Mutations in an antibody Fv against a Sediminispirochaeta response regulator receiver protein

The antibody covered a surface of the Sediminispirochaeta response regulator receiver protein formed mainly by a strand, a neighbouring helix and the loop after that helix. This surface combined a hydrophobic patch with a border of charged side chains.

Target sequence: MQTFILVEPNELFRLGLTLLFRSVGCEVFPVSSGGAAVALMYSREFYDGILMNSNLRTGVNAADAVSMIRSFSQVPILLFDATFHVRPYDSFCCESMPF

Starting Fv: VH: QVQLQQSGAELVKPGASVKLSCKASGYTFTRSYMYWVKQRPGQGLEWIGEIYPGNDGTNFNEKFKSKATLTVDKSSSTAYMQLSSLTSEDSAVYYCTRGPFFSYWGQGTLVTVSA VL: DIQMTQSPASLSVSVGETVTITCRASENIGDAVAWYQQKQGKSPQLLVYAADNLYDGVPSRFSGSGSGTQYSLKINSLQSEDFGSYYCQHDDRYGSTFGGGTKLEIK

All structures and effects on binding were computed, not measured, and reflect how a structure predictor rated each interface. Numbering is sequential along each chain and follows no antibody scheme. Antibody residues are marked heavy or light, and all others belong to the target.

In the starting model, heavy P100 and heavy F101 lay against the patch formed by F29, L40 and Y47, and light Y49 hydrogen-bonded to the P30 backbone. Salt bridges joined heavy R31 to D48, heavy E50 to R44, heavy R98 to E27 and light D56 to R22. Each mutant was made from, and compared with, the best design so far, termed the incumbent.

1. Heavy S32D, heavy Y35I, heavy P100S and light D92E made the modelled interaction much weaker. The mutant could not be placed reliably, so its contacts were unknown. Heavy S32 had hydrogen-bonded to E45, which an aspartate might repel, and heavy P100 had rested on F29, E45 and Y47, where serine would offer less nonpolar surface. The other two positions had only grazed the target.

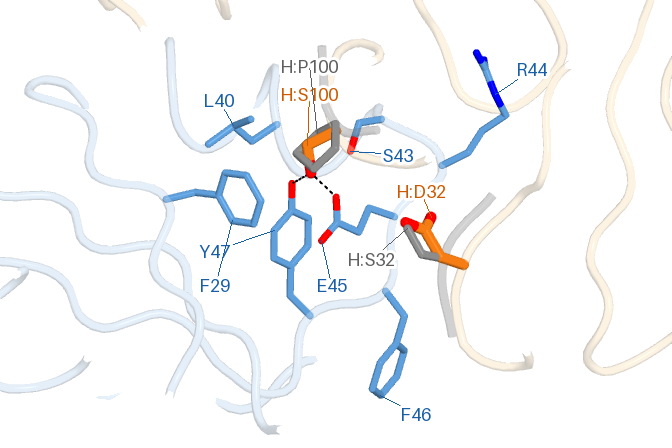
Heavy P100S and heavy S32D near F29, E45 and Y47, with old side chains gray, new ones orange and target residues blue. Here and below, any dashes link polar atoms that lie close in one sampled model; some don't hold up in repeat predictions, and the text doesn't count them.

2. With heavy S32R and light D92H, the modelled interaction became stronger, and this mutant became the incumbent. Heavy R32 replaced the serine's hydrogen bond to E45 with a salt bridge and also reached the F46 backbone. Light H92 made a backbone hydrogen bond to R44, which the aspartate had merely brushed. A long cation plausibly suited this acidic edge, although either mutation could have contributed.

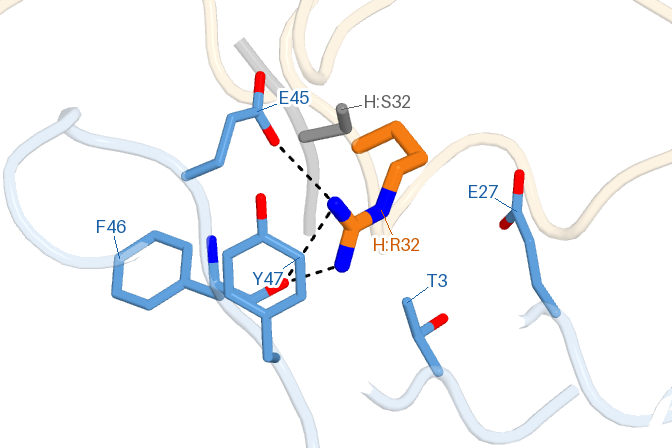
Heavy S32R beside T3, E27, E45, F46 and Y47.

3. Light D31Y and light A51L strengthened the modelled interaction, and both were carried forward. Light D31 had scarcely reached A39, whereas the tyrosine lay against G35 and A36. Such small residues leave a helix surface open to an aromatic ring, which may explain the gain. Light position 51 made no lasting contact before or after, and light A50 lost its packing against A36.

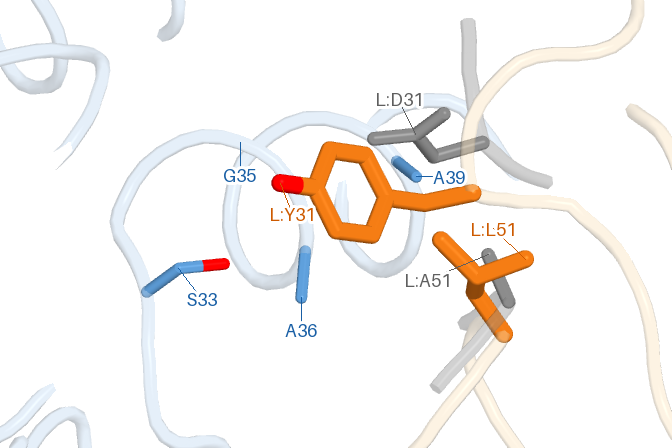
Light D31Y and light A51L with S33, G35, A36 and A39.

4. Pairing heavy F101P with light Y49D gave a much weaker modelled interaction, with no dependable binding geometry. In the incumbent, heavy F101 had covered F29 and L40, while light Y49 had rested on P30 and bonded to its backbone. Removing both rings probably deprived the hydrophobic patch of much of its cover.

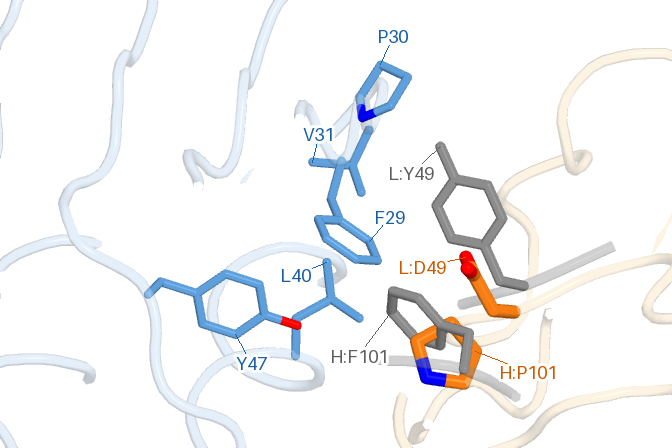
Heavy F101P and light Y49D near F29, P30, V31 and L40.

5. Heavy R98N, light Y31I, light Y49R and light S96H greatly weakened the modelled interaction and left the Fv's placement uncertain. The mutations removed the arginine that had paired with E27 and the tyrosines that had met G35, A36 and P30. Light S96 had been only marginally in touch with R44. With so many contacts at stake, no single cause could be assigned.

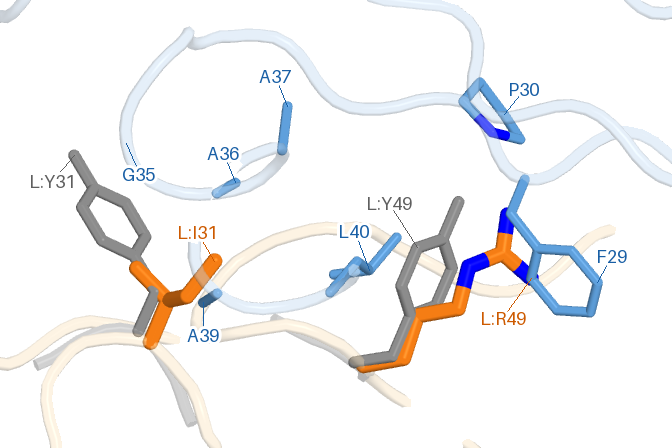
Light Y31I and light Y49R, superimposed on the incumbent's pose, near P30, G35, A36 and L40.

6. After heavy R32P and light D91Y, the modelled interaction was weaker. In the incumbent, heavy R32 had bridged E27 and E45 and hydrogen-bonded to T3 and the F46 backbone. Proline, with neither charge nor a hydrogen-bond donor, only skimmed F46. Light position 91 exchanged a salt bridge to R44 for packing against S43. New contacts elsewhere, including heavy R31 against F46, apparently did not compensate.

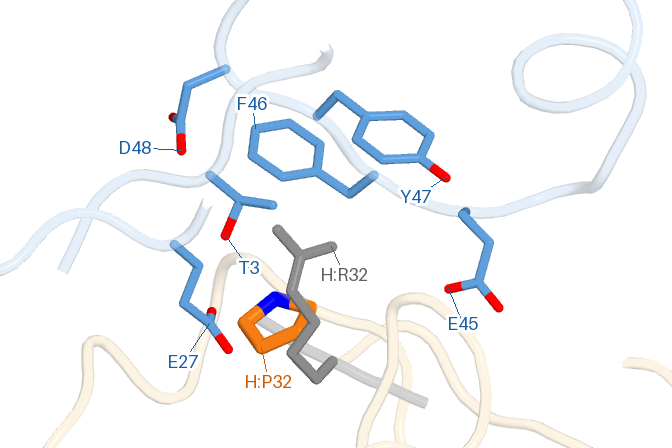
Heavy R32P among T3, E27, E45 and F46.

7. Heavy Y33P with light Y49L weakened the modelled interaction. Heavy P33 retained the tyrosine's packing against E45 but not against R44. Light L49, lacking a hydroxyl, lost the bond to the P30 backbone and made only glancing contact with L40. Heavy R32 also lost its bonds to T3 and E27, so the disturbance extended beyond the mutated sites.

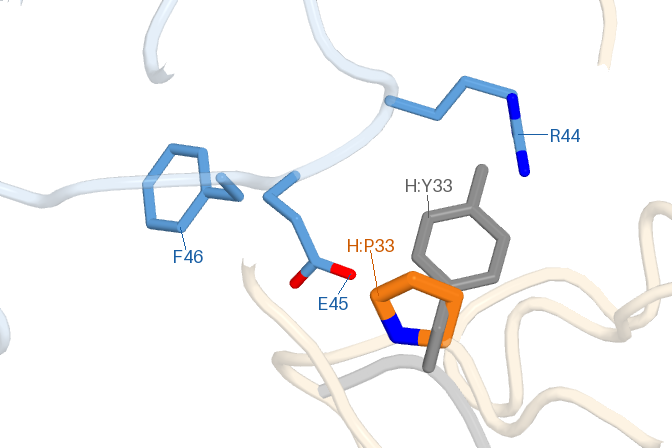
Heavy Y33P beside R44, E45 and F46.

8. Light G95T and light S96T left the modelled interaction essentially unchanged, and the incumbent was retained. Both CDR-L3 positions grazed R44 before and after, while light R93 traded a hydrogen bond with Y42 for one with R44. These peripheral sites seemed to accept small polar side chains without benefit.

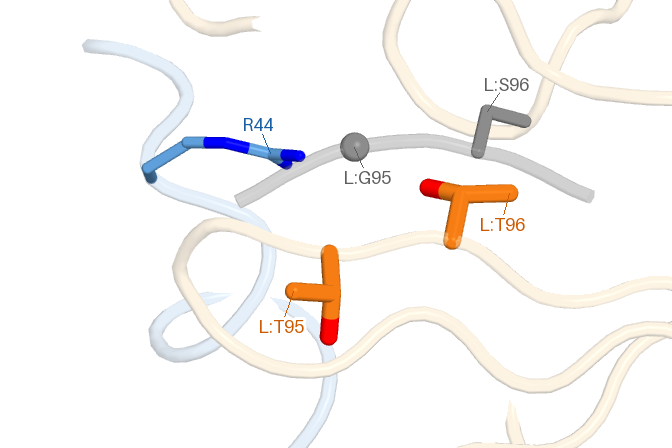
Light G95T and light S96T next to R44.

9. The mutant carrying heavy Y35F, heavy P100F, heavy Y104S and light D52G had a far weaker modelled interaction. Heavy F35 still lay against R44 but lacked the hydroxyl that had bonded to E45. Heavy F100 kept F29 and E45, exchanged Y47 for L40 and added a backbone hydrogen bond to E45. The other two mutations removed faint contacts with E27 and target S32. The contacts did not readily explain so large a decline; losing proline's restraint on CDR-H3 may have mattered.

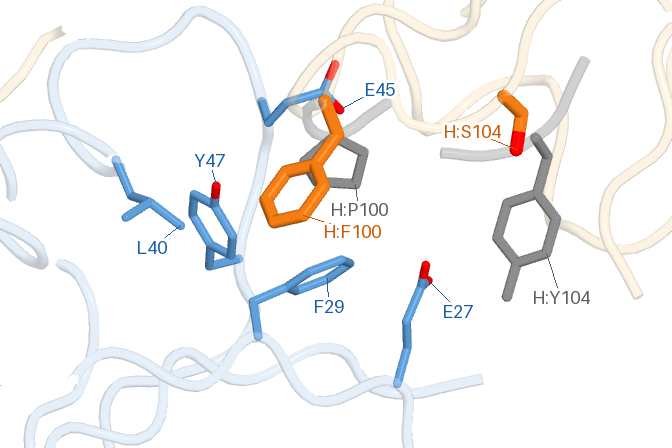
Heavy P100F and heavy Y104S with E27, F29, L40, E45 and Y47.

10. When heavy Y33P was combined with light D91N, the modelled interaction stayed about level, and neither mutation was kept. Heavy P33 again packed against E45 alone, and light N91 gave up the salt bridge to R44. Both R44 contacts thus appeared dispensable here, perhaps offset by new CDR-H3 packing against A39 and L40. The comparison cast suspicion on light Y49L in mutant 7, without isolating it.

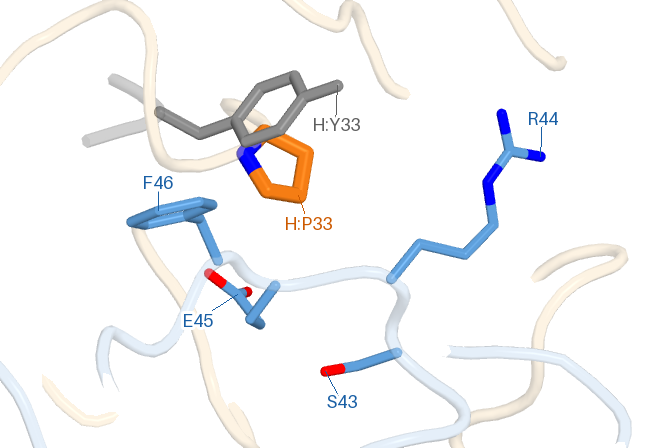
Heavy Y33P alongside S43, R44, E45 and F46.

11. Heavy K32R's reverse, heavy R32K, together with light Y55F produced a stronger modelled interaction and a new incumbent. The lysine kept the contacts with T3 and E27 but not those with E45 and F46. Light F55 just reached F29, where the tyrosine had made no steady contact. Elsewhere, heavy T28 bonded to the M1 backbone, heavy Y33 gained a backbone hydrogen bond to E45, and heavy P100 met L40. The benefit may have come from this wider adjustment, since the mutated sites gained little.

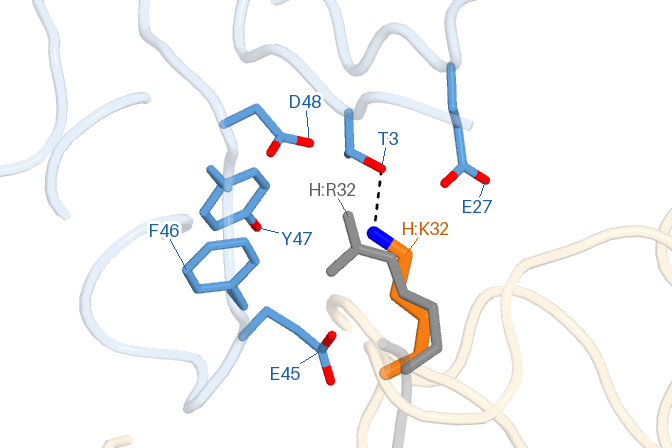
Heavy R32K near T3, E27, E45 and F46.

12. Heavy G26A and heavy S103G yielded a weaker modelled interaction. Heavy position 26 brushed M1 with either residue, and heavy G103 lost the serine's faint contact with F29. These small changes explained little. However, heavy P100 parted from L40, heavy F101 parted from A39, and heavy Y33 lost its backbone bond to E45, possibly because glycine loosened CDR-H3.

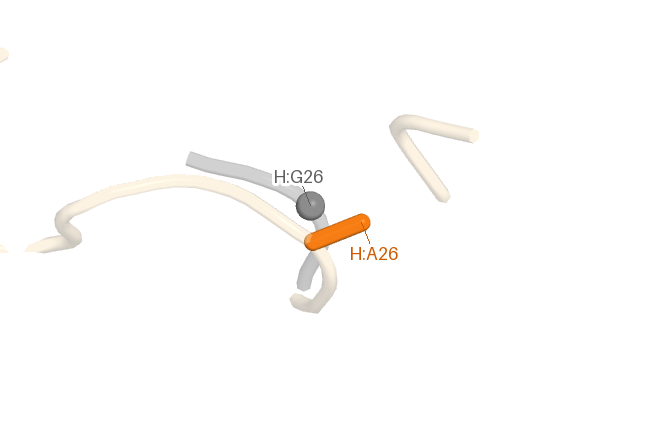
Heavy G26A, with no target residue near enough to be drawn.

13. With light D91Y and light S96W, the modelled interaction weakened sharply. Light Y91 lay against A39 instead of pairing with R44, and light W96 pressed on S43 and E45, where the serine had only skimmed R44. Heavy Y33 lost its hold on E45. Because mutant 10 had tolerated loss of the same salt bridge, crowding by two large rings seemed the likelier explanation.

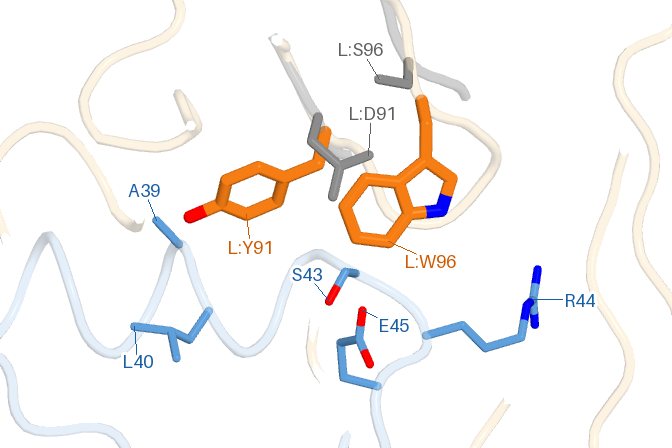
Light D91Y and light S96W beside A39, S43, R44 and E45.

14. Heavy E50D plus heavy P100M made the modelled interaction far weaker. The shorter heavy D50 preserved the salt bridge to R44 but no longer packed against it. Heavy M100 touched L40, S43 and E45, having lost the proline's contacts with F29 and Y47. A flexible methionine may have fitted these aromatic residues less well than a compact ring, although the two mutations were not separated.

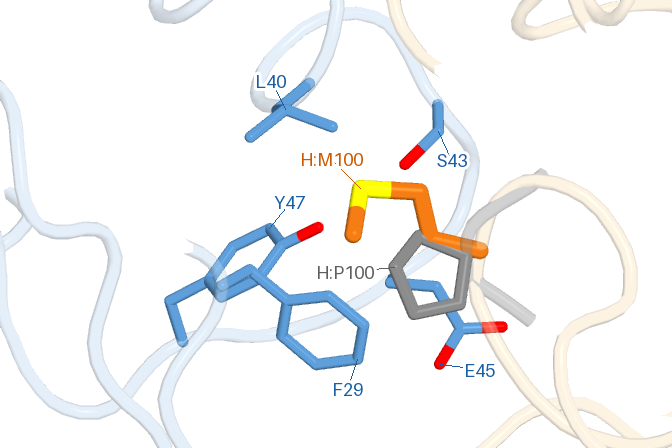
Heavy P100M among F29, L40, S43, E45 and Y47.

15. Heavy R31M, heavy G99S, heavy S103T and light Y49P led to a much weaker modelled interaction, and no reliable complex emerged. Methionine could not reproduce the salt bridge from heavy R31 to D48, nor proline the hydrogen bond from light Y49 to the P30 backbone. Either loss might have contributed, as might altered loop shape at heavy positions 99 and 103, which had only grazed E45 and F29.

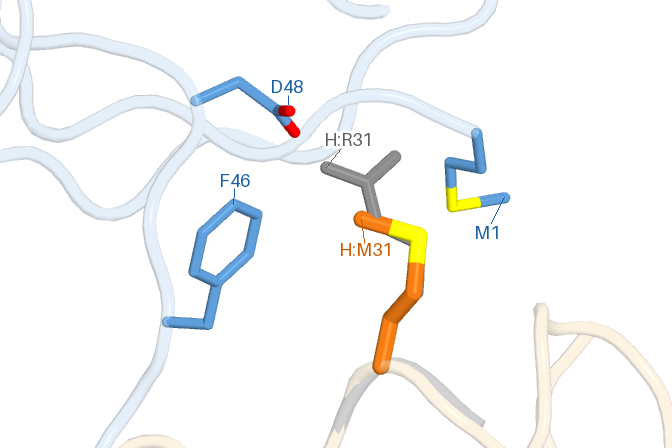
Heavy R31M, superimposed on the incumbent's pose, with M1, F46 and D48.

16. Heavy K32R, heavy G54D, light I29L and light G95T strengthened the modelled interaction, and all four entered the incumbent. Whereas the lysine had faced T3 and E27, heavy R32 paired with E45, lay against E45 and Y47, and bonded to the F46 backbone. Heavy Y52 also gained contacts with E45 and F46. The other three new residues made no steady contact, and light position 95 lost a backbone bond to R44. Closer engagement of the target loop may have helped, but given mutant 11, arginine could not be called generally preferable to lysine.

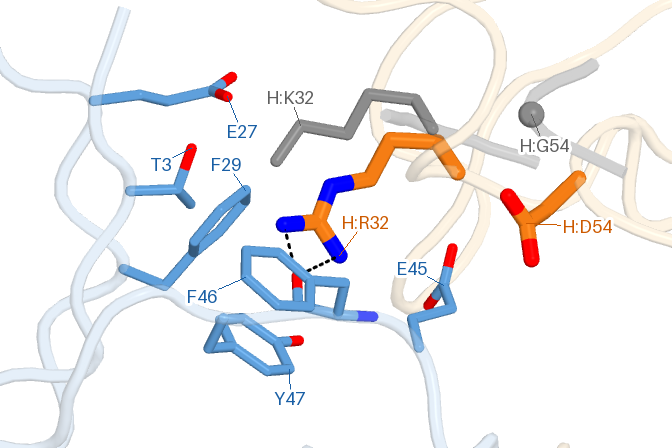
Heavy K32R and heavy G54D with T3, E27, E45, F46 and Y47.

17. Heavy R31H and heavy R98M left the modelled interaction weaker. Heavy R31 had lain against F46 and paired with D48, and heavy R98 had paired with E27; neither replacement held any steady contact. Heavy R32 picked up E27 but lost its packing against E45 and Y47. The acidic border probably favored keeping more positive charge opposite it.

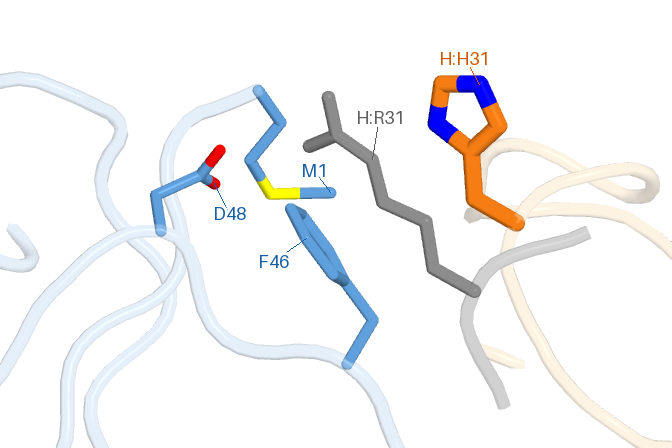
Heavy R31H near M1, F46 and D48.

Mutant 16 was the best design overall, with a modelled interaction much stronger than that of the starting Fv and a confidently predicted interface. It carried heavy S32R and G54D, and light I29L, D31Y, A51L, Y55F, D92H and G95T.

Final Fv: VH: QVQLQQSGAELVKPGASVKLSCKASGYTFTRRYMYWVKQRPGQGLEWIGEIYPDNDGTNFNEKFKSKATLTVDKSSSTAYMQLSSLTSEDSAVYYCTRGPFFSYWGQGTLVTVSA VL: DIQMTQSPASLSVSVGETVTITCRASENLGYAVAWYQQKQGKSPQLLVYALDNLFDGVPSRFSGSGSGTQYSLKINSLQSEDFGSYYCQHDHRYTSTFGGGTKLEIK

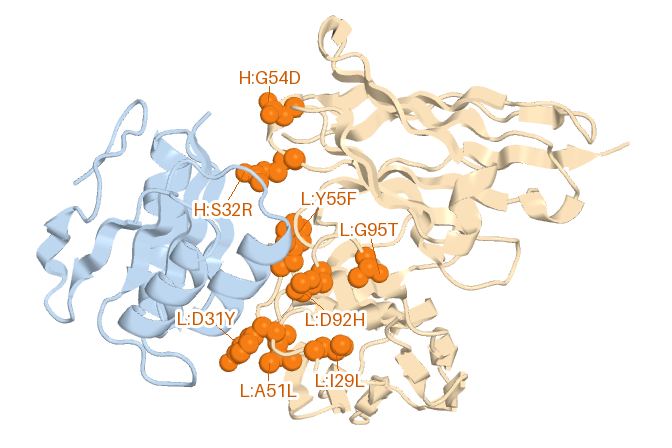
The whole final complex, with the target pale blue, the Fv pale orange and side chains that differ from the start shown as orange spheres.

Because every mutant combined mutations, preferences at single positions remained inferences. Along the acidic border of E27, E45 and D48, the predictions favored long positive side chains: arginine at heavy 31 and heavy 98, and arginine or lysine at heavy 32. Over F29, A39 and L40 they favored compact heavy P100 beside aromatic heavy F101. They also favored tyrosine at light 49, bonded to the P30 backbone, and at light 31, lying against G35 and A36. Small polar residues were tolerated at light 91, 95 and 96. The predictions argued against removing the positive charges, placing aspartate or proline at heavy 32, replacing heavy P100, heavy F101 or light Y49, and introducing bulky rings at light 91 and light 96.